Interviewer: The target is a response regulator receiver domain-containing protein from Albimonas.

Target sequence: MTEETPFRILLVEDNEDHAELIMEILEDASARVDVRRCCDGEAALAHLAGARQDPAAHLPDLVLLDLDMPRMDGFQTLSAIKSDPRMRRIPVVILTTSRARQDVARALDGHANSYVCKTADFSALEALLAEVRRYWTRANLRPGPILGDAVGA

Starting minibinder: HRRFTLRELIRLLRREGARDVLASFFEYSSRRGGDDDDDDDDDESASAKALRRLKRILREIDPELYDRYIQ

Predicted complex (target, then binder):
């Protein structure tokens, strides 16, 4: 039996339809996943900053970041997370529609942990998100509760 | 009377096996330029617009399911 603490995902996605579909797929109660959505990079960074300051709040275990956002694009958001010593350990997985080599290279140069392309086919999207969830909740090793995402319990 | 939030309707459609409705909803929203091309009421929230789009797609693809739950 695993711990009762849910795996926390921050989804940064400005497309309402995509965000709601992704959240419903990921937030399977049997998977014990909790998804919070921010509609742009500014909101995401404010949320992360607030979580670091509030003892009752938890930093996410994973950020899913779309690159196709107006104003503050996903690359700027990625850079802000990865340049902050207290946030850069949080895995950032790009989840976006672009397959362009330059976007993949730029994201990896910006220290994205992974780059995943959203598929247009809904059945394939479900399977893709299930694989992302399975890897990050089961296969991926986290730093542990001492200094990582643990609150000083 | 029953009202659905967007999430509640998506959840219902998954349970009903209406995968072609959900596929169409996702594909409609994948187009570049987003939803700005729709003739929108500026007072309507993004969530309300998305719900209206999903209901329209449901009515077109599965009118029996639409009649059963949406009325």
């Amino acid at each position: 039996m695993t711990e009762e603490t849910p795996f926390r995902i921050l989804l940064v996605e400005d497309n309402e339809d995509h965000a709601e579909l992704i959240m419903e797929i990921l937030e399977d109660a049997s998977a014990r996943v909790d998804v919070r959505r921010c509609c742009d990079g500014e909101a995401a960074l404010a949320h992360l900053a607030g979580a670091r300051q509030d003892p009752a709040a938890h930093l996410p275990d994973l950020v899913l970041l779309d690159l196709d956002m107006p104003r503050m694009d996903g690359f700027q958001t990625l850079s802000a997370i990865k340049s902050d010593p207290r946030m850069r350990r949080i895995p950032v997985v790009i989840l976006t529609t672009s397959r362009a080599r330059q976007d993949v290279a730029r994201a990896l140069d910006g220290h994205a942990n992974s780059y995943v392309c959203k598929t247009a086919d809904f059945s394939a999207l479900e399977a893709l998100l299930a694989e992302v969830r399975r890897y990050w909740t089961r296969a991926n090793l986290r730093p542990g509760p001492i200094l990582g995402d643990a609150v000083g319990a | 009377h029953r009202r659905f939030t967007l999430r509640e309707l998506i959840r219902l459609l998954r349970r009903e096996g209406a995968r072609d409705v959900l596929a169409s909803f996702f594909e409609y929203s994948s187009r570049r330029g987003g939803d700005d091309d729709d003739d929108d009421d500026d007072d309507e929230s993004a969530s309300a617009k998305a719900l209206r789009r999903l209901k329209r797609i449901l009515r077109e693809i599965d009118p029996e399911l639409y009649d059963r739950y949406i009325q």

Every structure here is modelled, so each effect on binding is a prediction rather than a measurement.

The first step combines binder mutations I10→W, R19→K and S29→N. On the target, I10 rests against E20, L21 and E24, R19 bonds to S123 and E126, and S29 hydrogen-bonds to D17. Is the interaction likely to be reinforced?

Designer: No, likely badly undermined, so the starting design remains the baseline. The variant has no reliable bound arrangement to inspect. Tryptophan may be too bulky for the isoleucine's place, but any of the mutations could be responsible.

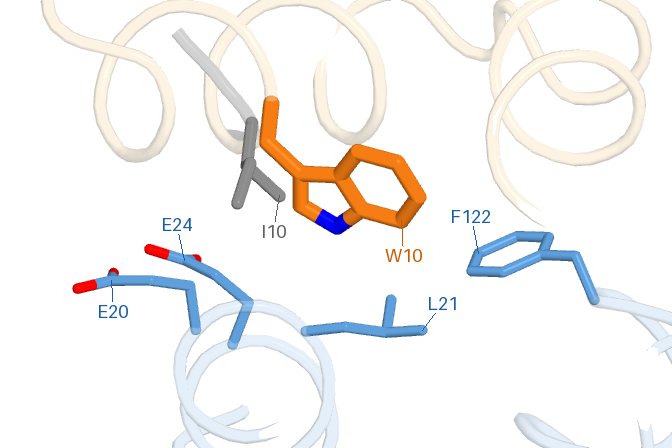
Binder I10→W, with the old side chain gray, the new one orange, and target E20, L21, E24 and F122 blue. Here and below, any dashes link polar atoms that lie close in one sampled model; only those that persist from model to model count as bonds in the text.

Interviewer: In the binder's second helix, F26 lies against target H18, L21, T119, A120 and L125. What's the verdict on F26→Y?

Designer: Favourable: predicted binding improves, and this becomes the baseline. Tyrosine keeps those neighbours, adds target D121 and F122, and hydrogen-bonds to the backbone of target T119, though a backbone bond to H18 goes. Its hydroxyl probably anchors the ring while preserving the aromatic packing.

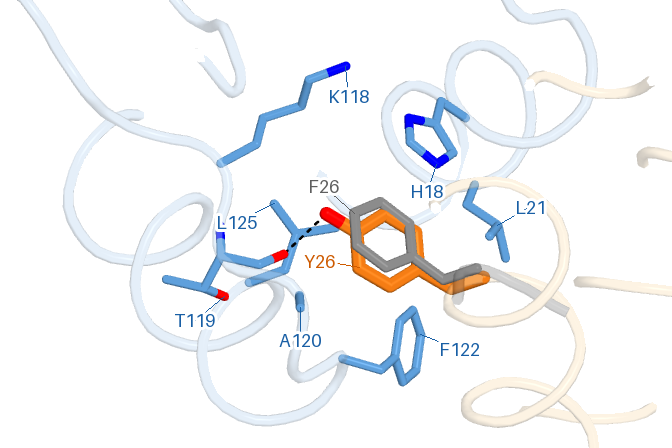
Binder F26→Y among target H18, L21, T119, A120, F122 and L125.

Interviewer: Binder L22 touches target F122, binder E27 sits near the similarly charged target D121, and binder R53 forms a salt bridge with target D17. Should a variant with L22→A, E27→R and R53→Q bind worse than the baseline?

Designer: Yes, it should be far worse. A22 still reaches target F122, R27 only grazes target A120, and Q53 has no lasting partner. The lost salt bridge and smaller hydrophobic side chain may outweigh any relief of charge repulsion.

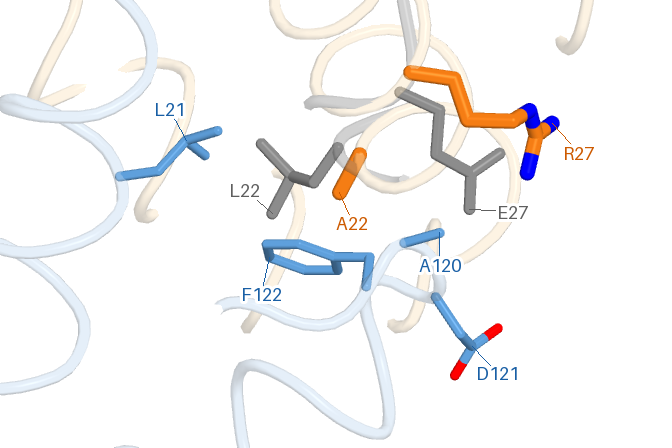
Binder L22→A and E27→R beside target L21, A120, D121 and F122.

Interviewer: Binder E44 lies in a loop, without a stable hold on the target. Is E44→A a gain-of-affinity mutation?

Designer: No, predicted affinity is essentially unchanged, and the mutation isn't kept. Alanine doesn't engage the target either, which probably explains why removing this charge matters so little.

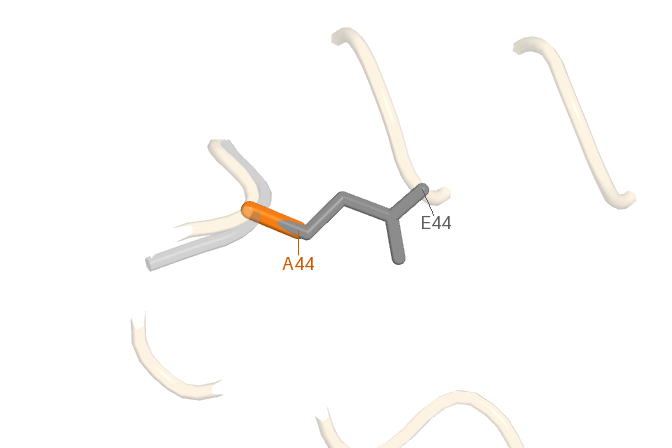
Binder E44→A, with no target residue close enough to show.

Interviewer: In the binder's first helix, L6 leans on target E20. I need a binder at least as good as the baseline. Does L6→F clear that bar?

Designer: No, it's predicted to fall short. F6 still meets target E20, and binder S29 gains a backbone hydrogen bond to target N15. However, binder I10 loses target E20, and binder R14 loses its salt bridge to target E24. The larger ring may shift how the helix sits.

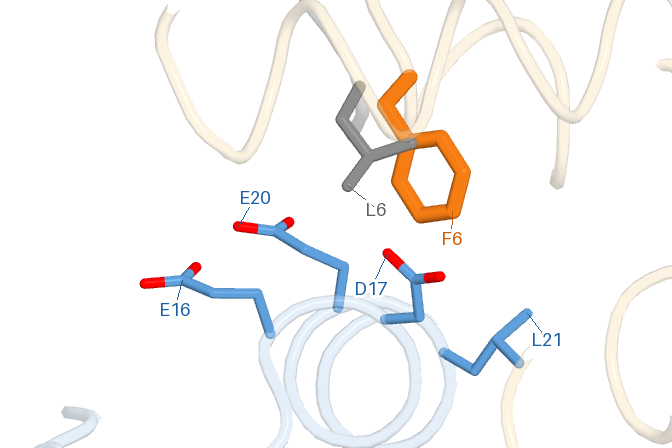
Binder L6→F near target E16, D17, E20 and L21.

Interviewer: Binder Y26 bonds to the backbone of target T119, while binder S29 and S30 hydrogen-bond to target D17 and H18, respectively. What are Y26→F, S29→N and S30→L together likely to do to binding?

Designer: Likely diminish it. F26 loses the bond to target T119, N29 keeps target D17 and adds N15, and L30 lies against target H18 and A120 without the serine's hydrogen bond. Undoing the helpful tyrosine probably contributes, while the other effects can't be separated.

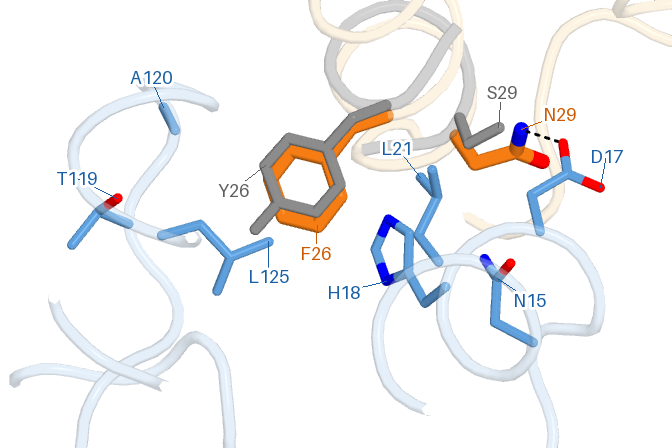
Binder Y26→F and S29→N with target N15, D17, H18, L21 and T119.

Interviewer: Binder L6 contacts target E20, binder A23 contacts target F122, and binder Y26 sits between target H18 and F122. Are L6→H, A23→L and Y26→I likely to reinforce the interaction?

Designer: No, they likely weaken it severely. No dependable placement emerges, so contacts can't explain it. One possibility is that branched isoleucine can't replace the tyrosine's flat ring and hydroxyl.

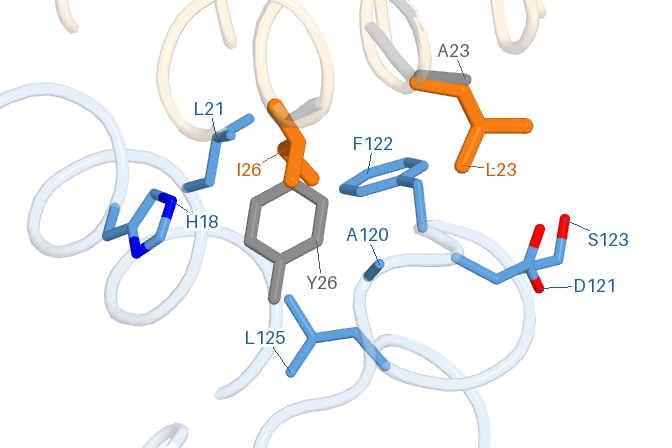
Binder Y26→I and A23→L, laid onto the earlier design's pose, near target H18, L21, F122 and L125.

Interviewer: In the binder's third helix, A46 touches target E16. What's the verdict on A46→P?

Designer: Neutral. Predicted binding is about the same, and the baseline stays. Proline still touches target E16, although binder S29 loses its hydrogen bond to target D17. Proline is often tolerated near the start of a helix, which may apply here.

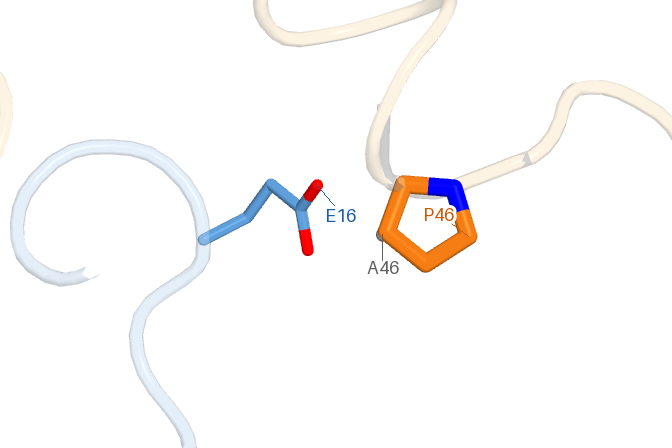
Binder A46→P beside target E16.

Interviewer: This step makes I10→Y, R19→A and Y26→L. On the target, I10 covers E20, L21 and E24, R19 pairs with E126, and Y26 bonds to T119. Should this variant bind worse than the baseline?

Designer: Yes, much worse by prediction, with no trustworthy pose. Crowding at binder position 10, a missing salt bridge and loss of the aromatic anchor are all plausible causes, but none is isolated.

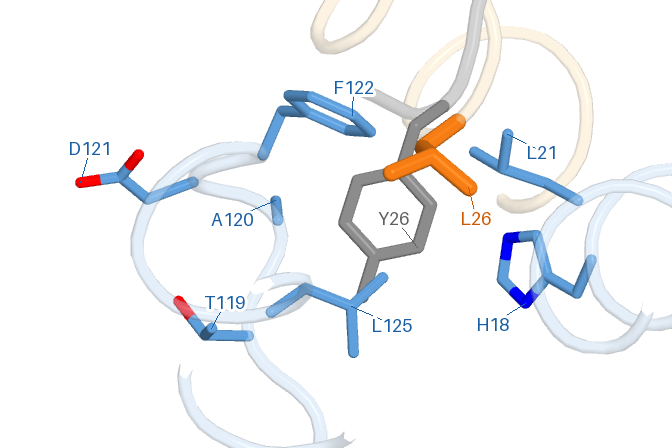
Binder Y26→L among target H18, L21, T119, F122 and L125.

Interviewer: Binder R7 lies along target M23 and forms salt bridges with target E24 and E27. Binder F25 covers target D17 and L21, and binder S29 bonds to that same D17. Do R7→L, F25→I and S29→P bring a gain in affinity?

Designer: No, they sharply reduce predicted affinity, and the new contacts can't be established. Leucine can't pair with acids, and proline within the binder's second helix could distort it, so there are several suspects.

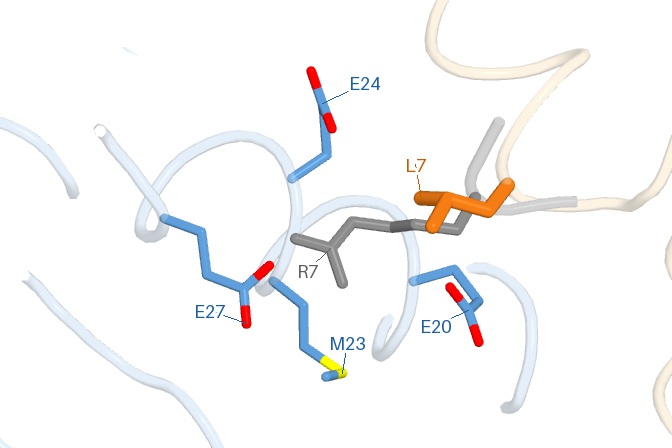
Binder R7→L near target E20, M23, E24 and E27.

Interviewer: Next come R19→P, A23→V and F25→I, all in the binder's second helix. On the target, R19 pairs with E126, A23 touches F122, and F25 meets D17 and L21. Does this variant at least match the baseline?

Designer: No, it's expected to fall far short. Its position on the target is uncertain. Proline removes a positive charge, and valine and isoleucine branch close to the backbone, so both charge pairing and helix stability may suffer.

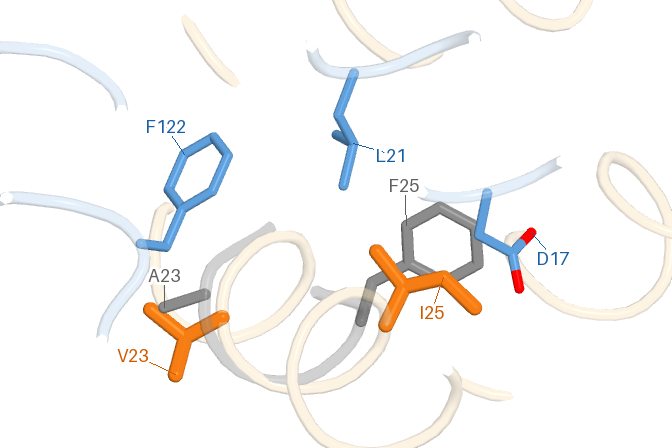
Binder F25→I and A23→V beside target D17, L21 and F122.

Interviewer: Binder D40 is a loop residue with no persistent target partner. What's D40→P likely to do to binding?

Designer: Likely nothing, so it isn't carried forward. P40 finds no partner either, and a loop outside the interface can presumably absorb proline's stiffness.

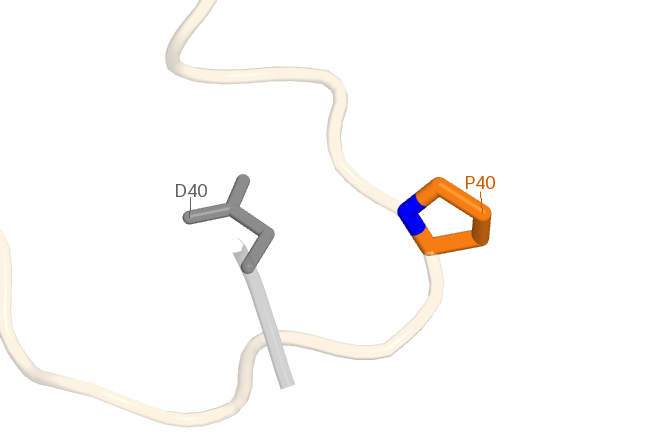
Binder D40→P, with the old binder laid onto the new pose and no target residue close enough to show.

Interviewer: Binder S30 hydrogen-bonds to target H18, binder A50 just brushes target E16 and D17, and E64, in the binder's fourth helix, makes no lasting contact. Are S30→T, A50→S and E64→A likely to reinforce the interaction?

Designer: Yes, likely reinforced, and all three join Y26 in the baseline. T30 keeps the bond to target H18, S50 gains one to target D17, and binder S29 adds one to target N15. A64 stays uninvolved. The richer hydrogen-bond network may explain the gain, though no single mutation can take the credit.

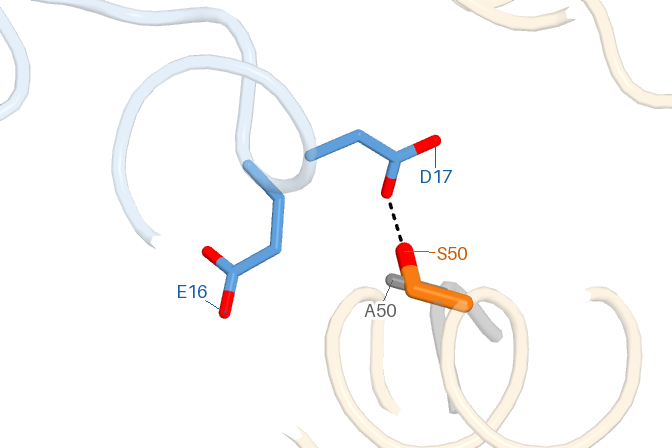
Binder A50→S beside target E16 and D17.

Interviewer: In this baseline, binder L6 still rests on target E20. What's the verdict on L6→F here?

Designer: Unfavourable, with weaker predicted binding again. F6 spreads across target E16, D17 and E20, but binder S29 loses its bond to target N15. In both backgrounds the ring seems to disturb contacts elsewhere, so touching more of the target needn't help.

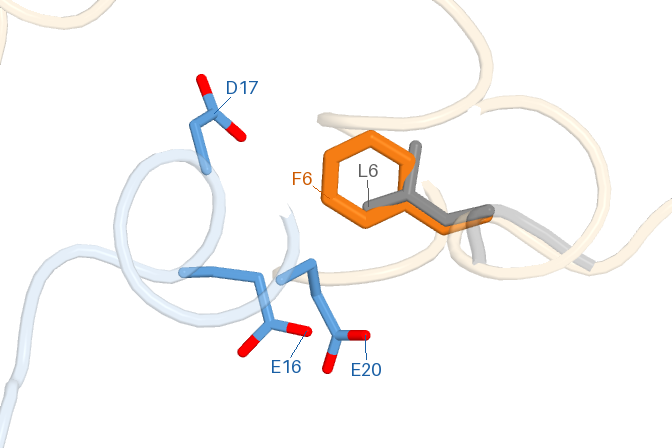
Binder L6→F with target E16, D17 and E20.

Interviewer: Binder A46 now only skims target E16. Should the A46→P variant bind worse than this baseline?

Designer: No, it should be about the same, and alanine stays. Proline sits more fully against target E16, but that contact appears to contribute little.

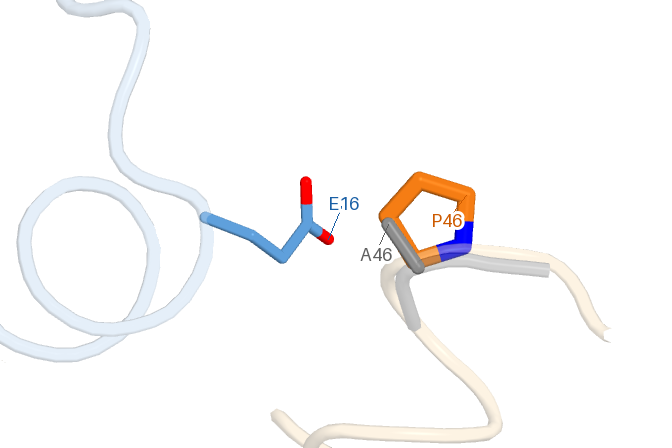
Binder A46→P next to target E16.

Interviewer: Binder R7 touches target M23 and E24 and pairs with target E27. Binder F25 covers target D17 and L21, while the binder's own E27 has no regular partner. Do R7→L, F25→R and E27→L increase affinity?

Designer: No, computed affinity drops steeply. L7 scarcely reaches target E20 and E24, and L27 only grazes target A120. R25 forms a salt bridge with target D17 but leaves L21. Meanwhile, binder S29 and R53 lose their bonds to D17, and binder R14 leaves target I25. The new arginine may simply displace existing partners, while charge pairing at position 7 is lost.

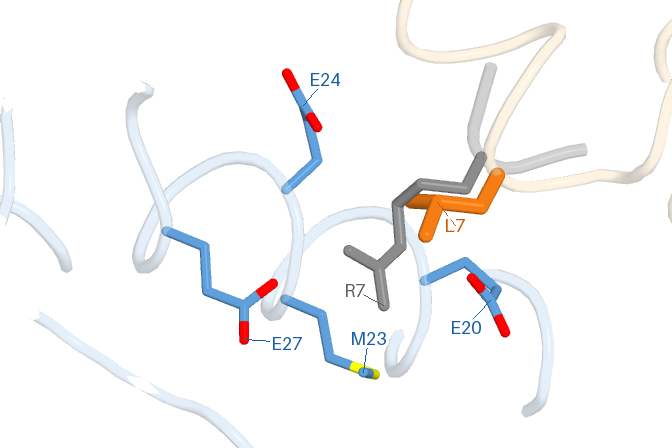
Binder R7→L beside target E20, M23, E24 and E27.

Interviewer: Binder R11 forms a salt bridge with target E24, binder F25 rests on target D17 and L21, and binder S47 brushes target E16. Is a variant with R11→Y, F25→I and S47→G at least as good as the baseline?

Designer: No, it's predicted to fall short. Y11 touches target E24 without the salt bridge, I25 keeps target D17 but loses L21, and G47 still only brushes target E16. Lost charge pairing and hydrophobic contact could both matter, and glycine may loosen its helix.

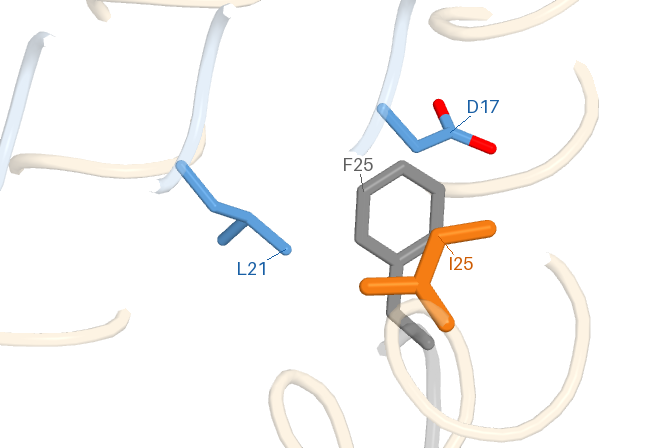
Binder F25→I with target D17 and L21.

Interviewer: Which design comes out best overall?

Designer: The one carrying F26→Y, S30→T, A50→S and E64→A. It's predicted to bind far better than the start, with a confidently modelled interface.

Final sequence: HRRFTLRELIRLLRREGARDVLASFYEYSTRRGGDDDDDDDDDESASAKSLRRLKRILREIDPALYDRYIQ

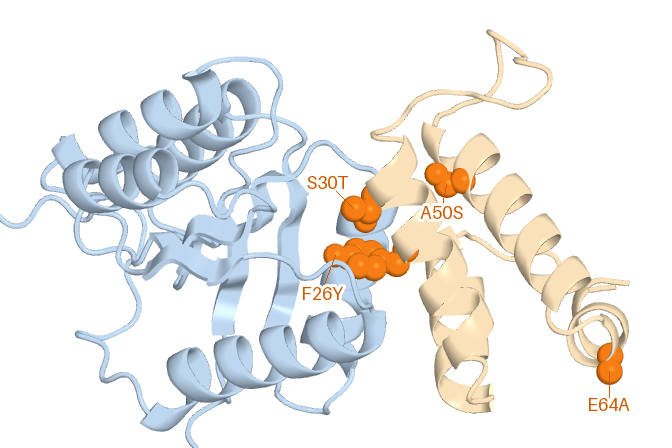
The whole final complex, with the target pale blue, the binder pale orange and the side chains that differ from the start as orange spheres.

Interviewer: What does this target want from a binder?

Designer: The predictions favour hydrophobic packing around target L21 and F122, supplied by binder I10, L22, F25 and Y26. Tyrosine at 26 has the clearest support, because it helps as a lone mutation, combining a ring with a hydrogen bond to the backbone of target T119.

Around that centre, they favour positive charges facing the target's acids: binder R7 with target E27, R11 with E24, R14 and R19 with E126, and R53 with D17. Small hydroxyl side chains at binder positions 29, 30 and 50 suit target N15, D17 and H18. These preferences are less certain, since they rest on modelled contacts and combined mutations.

The predictions argue against phenylalanine in place of binder L6, and against combinations that strip interface arginines, replace the rings at 25 or 26, enlarge I10 or put proline in the second helix. The mutations tried at binder positions 40, 44 and 46 leave predicted binding about where it is.